Interface changes in a minibinder against rice Urm1

The target was the ubiquitin-related modifier 1 (Urm1) homolog of Oryza sativa subsp. japonica.

Target sequence: MHLTLEFGGGLELLLEKSTKVHKVDLQPNDGDGKVVMKGLLAWVKSNLIKERPEMFLKGDSVRPGVLVLINDCDWELCGGLDAELEEKDVVVFISTLHGG

Starting 94-residue minibinder: GEDTPEERERKRERAEKHLEENWGEPLEIRVEALSRSILKNAGDEDYAEKLAAIIARNANDFLEDEFGYASEEWERELTREALEYIREFIRENQ

Predicted complex (target, then binder):
Amino acid sequence: MHLTLEFGGGLELLLEKSTKVHKVDLQPNDGDGKVVMKGLLAWVKSNLIKERPEMFLKGDSVRPGVLVLINDCDWELCGGLDAELEEKDVVVFISTLHGG
Amino acid sequence: GEDTPEERERKRERAEKHLEENWGEPLEIRVEALSRSILKNAGDEDYAEKLAAIIARNANDFLEDEFGYASEEWERELTREALEYIREFIRENQ
Repeated sequence: MHLTLEFGGGLELLLEKSTKVHKVDLQPNDGDGKVVMKGLLAWVKSNLIKERPEMFLKGDSVRPGVLVLINDCDWELCGGLDAELEEKDVVVFISTLHGG
Repeated sequence: GEDTPEERERKRERAEKHLEENWGEPLEIRVEALSRSILKNAGDEDYAEKLAAIIARNANDFLEDEFGYASEEWERELTREALEYIREFIRENQ
């Protein structure tokens, strides 16, 4: 499955060469042949995050304050961690809140 | 252990100060990023209310994570503020 992943709000600094836009190819990794957001986050952690993963992720989800869009829609309106992804989906991650 | 009343009050004050100083920019960033879907759904009040609640819950979750304090009352207030912002955004971009 081909996806475009975009990182902003400083999240790109956690990635190789601070690259904001990533075109990736993921295989379904759940038992029903679907790619869901939980699986994408695990893949991003393992394959793209080079440092300080706690700035992007908490547990199985994103850190509070990270905006997640699937094709311009807030992911919570699409099922959150269970949101199903489709071929050529654009997923955007933007850090919007910063710790003290 | 559980916070004492004094510890909880200090956490609340730090969280409130952070929110007062920093809430406007994250709200603006979210609405700009969601602008196409907001305007596409401009006549759908249920969409706007759901989105406002999501924005407010995310902010309250952040305050709990960073400062150890969260409040259902704050979440309701933030929802109202986010909804007013979304409505104003729609009016300005109609």

The target's site comprised hydrophobic strand residues (V66, L67, L69, I94), loops carrying K58, R63, D72 and D74, helical E76 and L77, and the tail from T96 to G100. All structures and outcomes were computed rather than measured, with binding differences reflecting a model's assessment of each predicted interface. Changed binder positions from 18 to 37 lay in helix 1, and those from 47 to 66 in helix 2.

Mutant 1 combined H18L, S37K and N58S. Binder H18 and S37 had hydrogen-bonded to the backbones of target H98 and D72, respectively, while N58 grazed target G65 and L97. The changes were predicted to destabilize the complex, so the starting design remained the current lead. K37 contacted target C73, but both hydrogen bonds disappeared, which probably contributed.

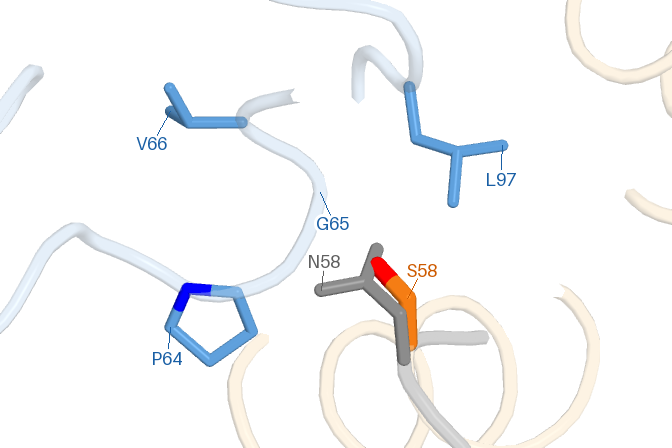
N58S near target P64, G65, V66 and L97, with the old side chain gray, the new one orange and target residues blue. Only one of the repeated predictions is pictured each time, with dashes for its possible hydrogen bonds; only those that persist from model to model count as bonds in the text.

Mutant 2 paired H18F with F62Y. Binder H18 had bonded to target H98, and F62 had rested against target P64, L97 and H98. Predicted to stabilize the complex, the pair was carried forward. F18 covered target L97, while Y62 retained target P64 and L97 and hydrogen-bonded to the G99 backbone. Either the nonpolar ring or the added hydroxyl may have held the tail better.

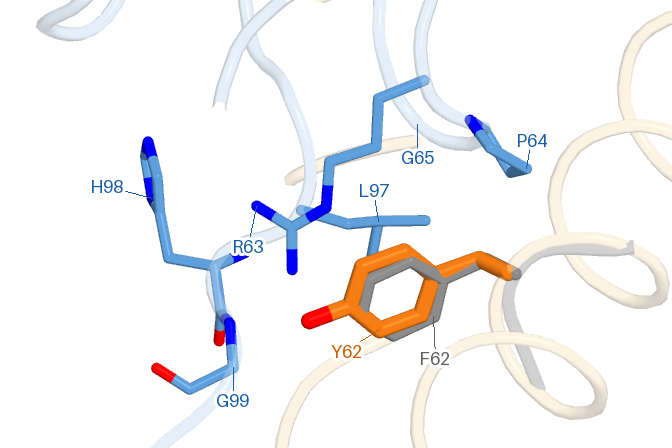
F62Y among target P64, L97, H98 and G99.

Mutant 3 introduced L34V and D65F. Binder L34 had contacted target L69 and D74; D65 had touched target P64 and formed a salt bridge with target K58. The prediction was a less stable complex than the current lead's. V34 reached only target L69, while F65 lay against target K58, R63 and P64. Reduced packing or the missing salt bridge could have been responsible.

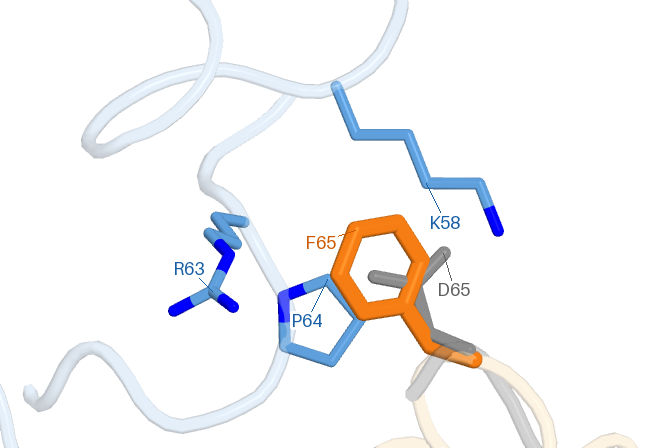
D65F beside target K58, R63 and P64.

Mutant 4 joined D65F to R30H, replacing the aspartate paired with target K58 and an arginine lying on target L67. This combination was predicted to stabilize the complex slightly and became the current lead. H30 spanned target L67 and T96, and F65 repeated its earlier contacts. The contrast with mutant 3 suggested that the accompanying change mattered, leaving the effect of D65F unresolved.

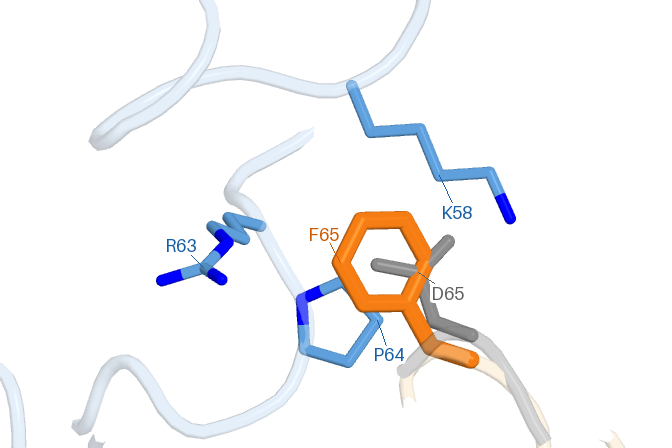
D65F with target K58, R63 and P64.

Mutant 5 carried I29W and R36E. Binder I29 had touched target T96, and R36 had formed a salt bridge with target D72. A large destabilization was predicted. W29 additionally reached target G9 and I94, but E36 placed negative charge beside target D72, whose backbone lost its bond to binder S37. Repulsion was a likely cause, possibly compounded by tryptophan's bulk.

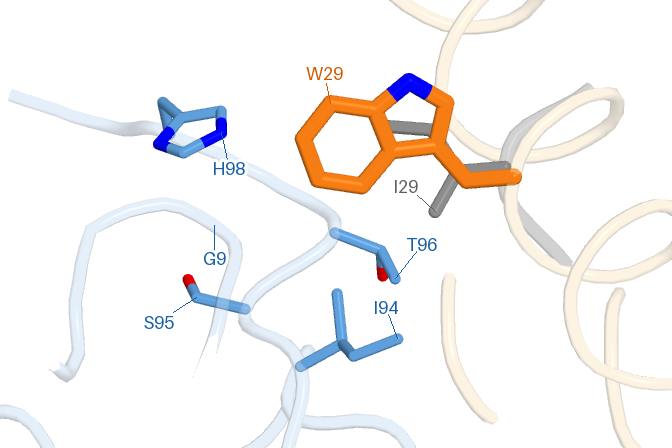
I29W near target G9, I94 and T96.

Mutant 6 tested L34F and Y62M. Binder L34 had contacted target L69, C73 and D74, and Y62 had engaged target P64, L97 and G99. Together they were predicted to destabilize the complex. F34 exchanged target C73 for L67, while M62 met target G65 and L97 without bonding to G99. Binder P26 also lost its tail packing and R36 its salt bridge, suggesting a wider disturbance.

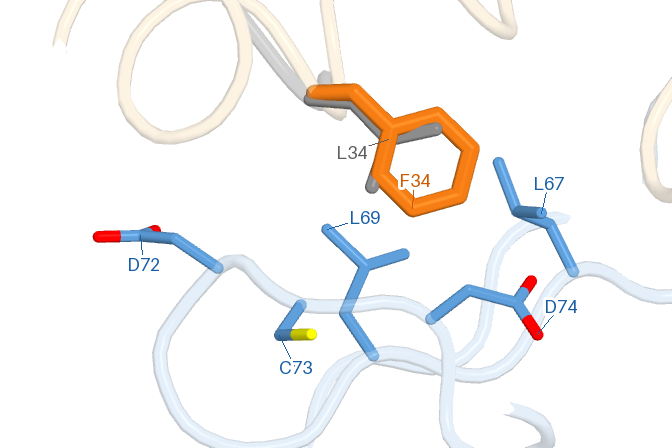
L34F among target L67, L69, C73 and D74.

Mutant 7 combined N58Y and E66Y. Binder N58 had bonded to the target G65 backbone; E66 had paired with target R63 and touched G99 and G100. Predicted stability was essentially unchanged, and the current lead stayed. Y58 hydrogen-bonded to the backbones of target G65, V66, T96 and L97, but the R63 salt bridge and binder Y62's hydrogen bond vanished. Gains and losses may have cancelled.

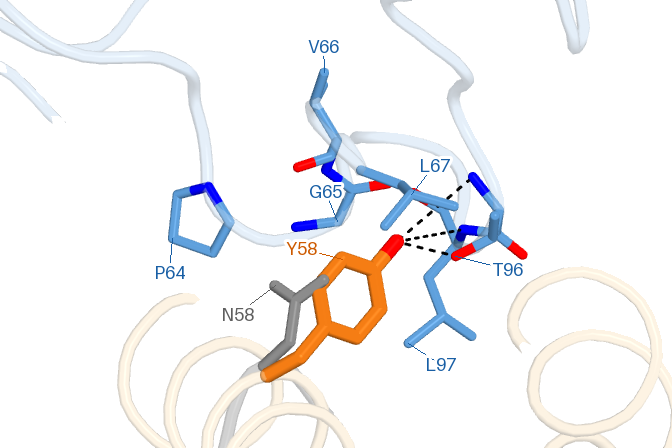
N58Y among target G65, V66, L67, T96 and L97.

Mutant 8 introduced R36H and N58T, altering the partners of target D72 and G65. The complex was predicted to lose stability. H36 only brushed target D72, and T58 touched target G65 without a hydrogen bond. Histidine, shorter and mostly neutral, probably substituted poorly for arginine, and threonine may have lacked asparagine's reach.

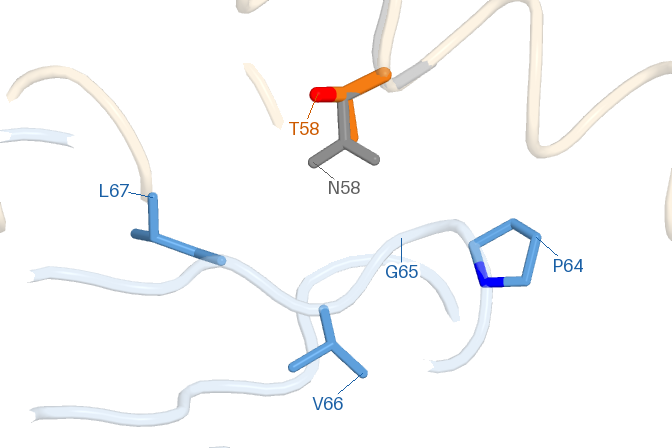
N58T near target P64, G65, V66 and L67.

Mutant 9 paired H30F with L34E. Binder H30 had rested on target L67 and T96, and L34 on target L69, C73 and D74. These changes were predicted to destabilize the complex. F30 preserved histidine's contacts, whereas E34 brought a carboxylate close to target D74, plausibly repelling it.

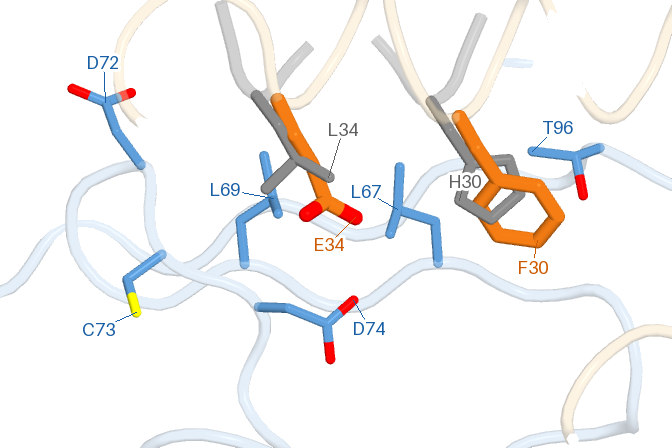
L34E and H30F facing target L67, L69, D74 and T96.

Mutant 10 carried I29H, H30I and Y62V. Binder I29 had touched target T96, H30 target L67 and T96, and Y62 target P64, L97 and G99. The predicted destabilization was large. I30 kept the same partners, but H29 made no consistent contact and V62 lacked the bond to target G99. A poorer fit along the tail seemed likely.

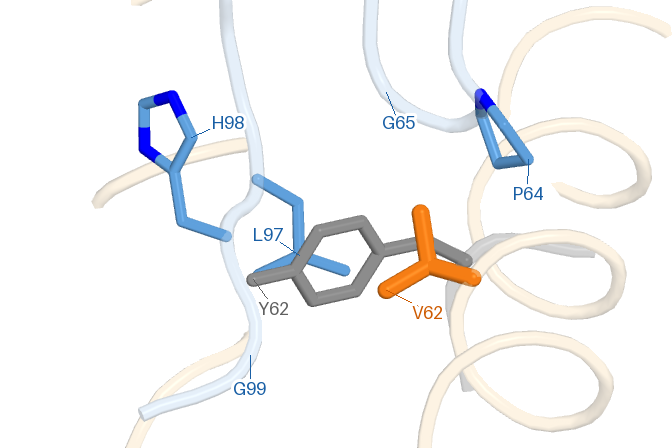
Y62V near target P64, L97 and G99.

Mutant 11 combined F18S, R36Y and Y47W. Binder F18 had covered target L97 and G100, R36 had paired with target D72, and Y47 had touched target L77. The set was predicted to destabilize the complex greatly. W47 still met target L77, but S18 merely grazed target H98 and Y36 found no lasting partner. Losing both tail packing and the salt bridge probably explained this.

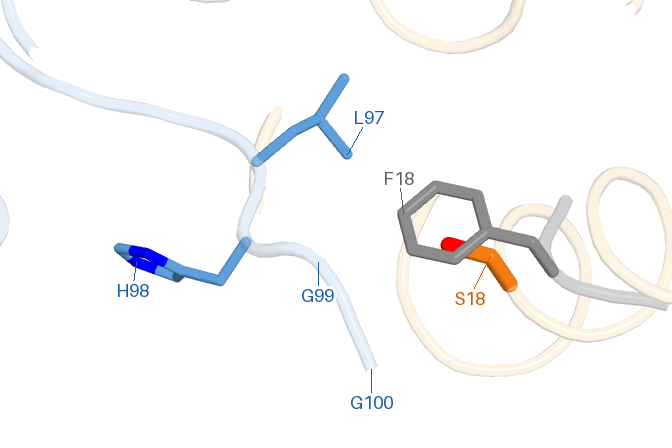
F18S beside target L97, H98, G99 and G100.

Mutant 12 tested F18S with E66L. Both original residues had contacted the target's tail, and E66 had also paired with target R63. The modelled complex was destabilized. S18 made no persistent contact and L66 only skimmed target L97, so the tail presumably lost support from both helices.

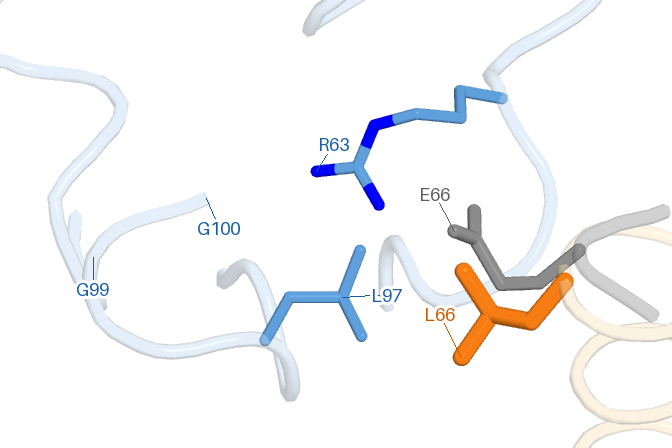
E66L near target R63, L97, G99 and G100.

Mutant 13 introduced P26A, L34Q and K50R. Binder P26 had contacted target T96 and L97, L34 had met target L69, C73 and D74, and K50 had scarcely reached target L77. Predicted to stabilize the complex greatly, this mutant became the current lead. A26 kept proline's contacts, Q34 retained only target L69, and R50 settled against target L77. Binder N58 also gained a bond to the target V66 backbone. Alanine may have regularized the helix, and neutral, polar glutamine may have suited the acidic loop's edge, but no change was isolated.

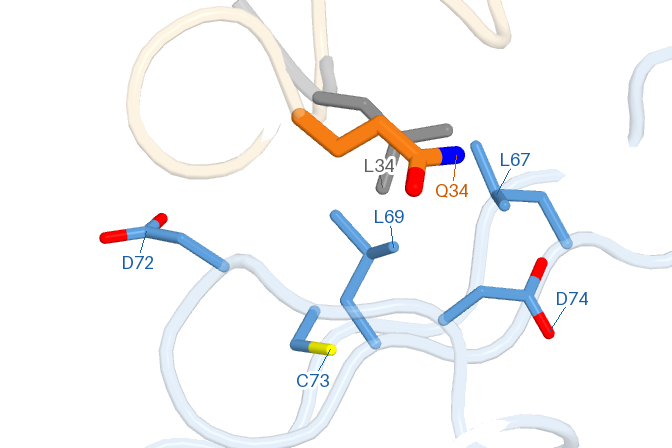
L34Q among target L67, L69, C73 and D74.

Mutant 14 carried S37Y, N58T and Y62M. Each original residue had hydrogen-bonded to the target backbone: S37 at D72, N58 at G65 and V66, and Y62 at G99. Destabilization was predicted. The replacements all touched the target but made none of those bonds, suggesting that packing alone did not compensate.

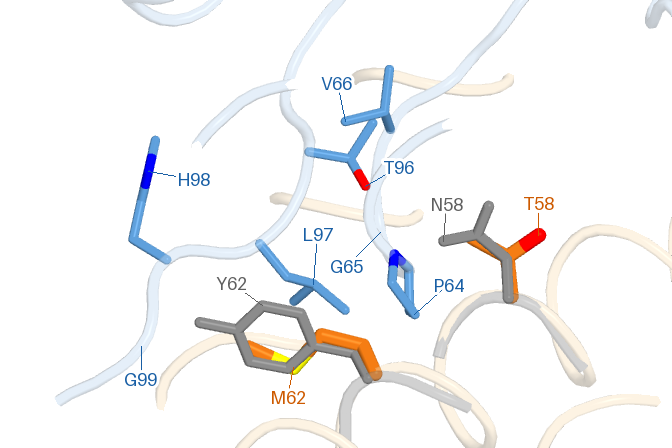
Y62M and N58T near target P64, G65, V66, L97 and G99.

Mutant 15 paired I29Y with H30L. Both original residues had touched target T96, and H30 also target L67. The pair was predicted to destabilize the complex. Y29 added target I94, but binder L30 and A26 no longer met target T96, and binder F18 shifted along the tail. Disturbed tail packing may have outweighed the gains.

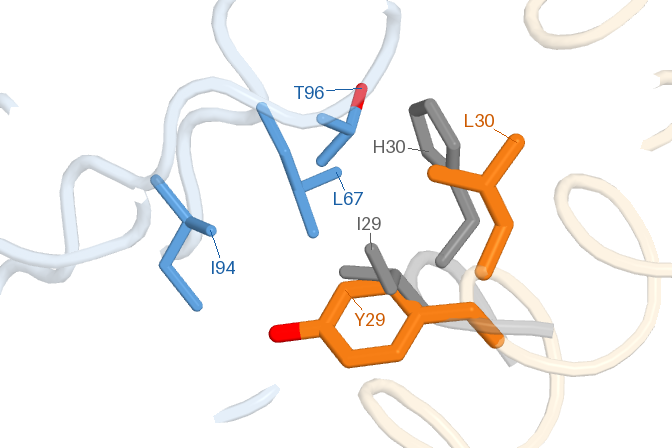
I29Y and H30L facing target L67, I94 and T96.

Mutant 13 was the best design overall, carrying H18F, P26A, R30H, L34Q, K50R, F62Y and D65F. Its interface was modelled with confidence, and its complex was predicted to be far more stable than the starting one.

Final sequence: GEDTPEERERKRERAEKFLEENWGEALEIHVEAQSRSILKNAGDEDYAERLAAIIARNANDYLEFEFGYASEEWERELTREALEYIREFIRENQ

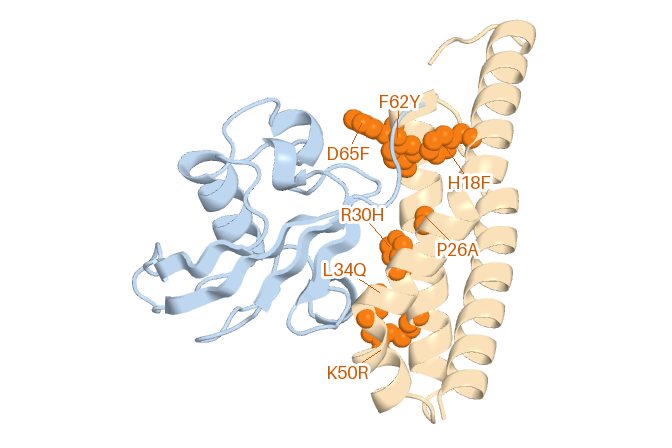
The final complex, with the target pale blue, the binder pale orange and side chains differing from the start as orange spheres.

Because changes always came in groups, preferences at single positions remained inferences. The predictions favored aromatic binder residues F18 and Y62 around the target's tail, supported by A26, I29 and H30 near target T96. They also favored specific polar partners: binder R36 and S37 for the charge and backbone of target D72, N58 for the target G65 and V66 backbone, and E66 for target R63, although tyrosines at 58 and 66 together were tolerated. Binder Q34 on target L69, Y47 and R50 on target L77, and F65 near target P64 rounded out the preferred arrangement. The predictions disfavored combinations that put acids beside target D72 or D74, removed the ring at binder position 18 or 62, enlarged residue 29 or 37, or made position 30 purely hydrophobic.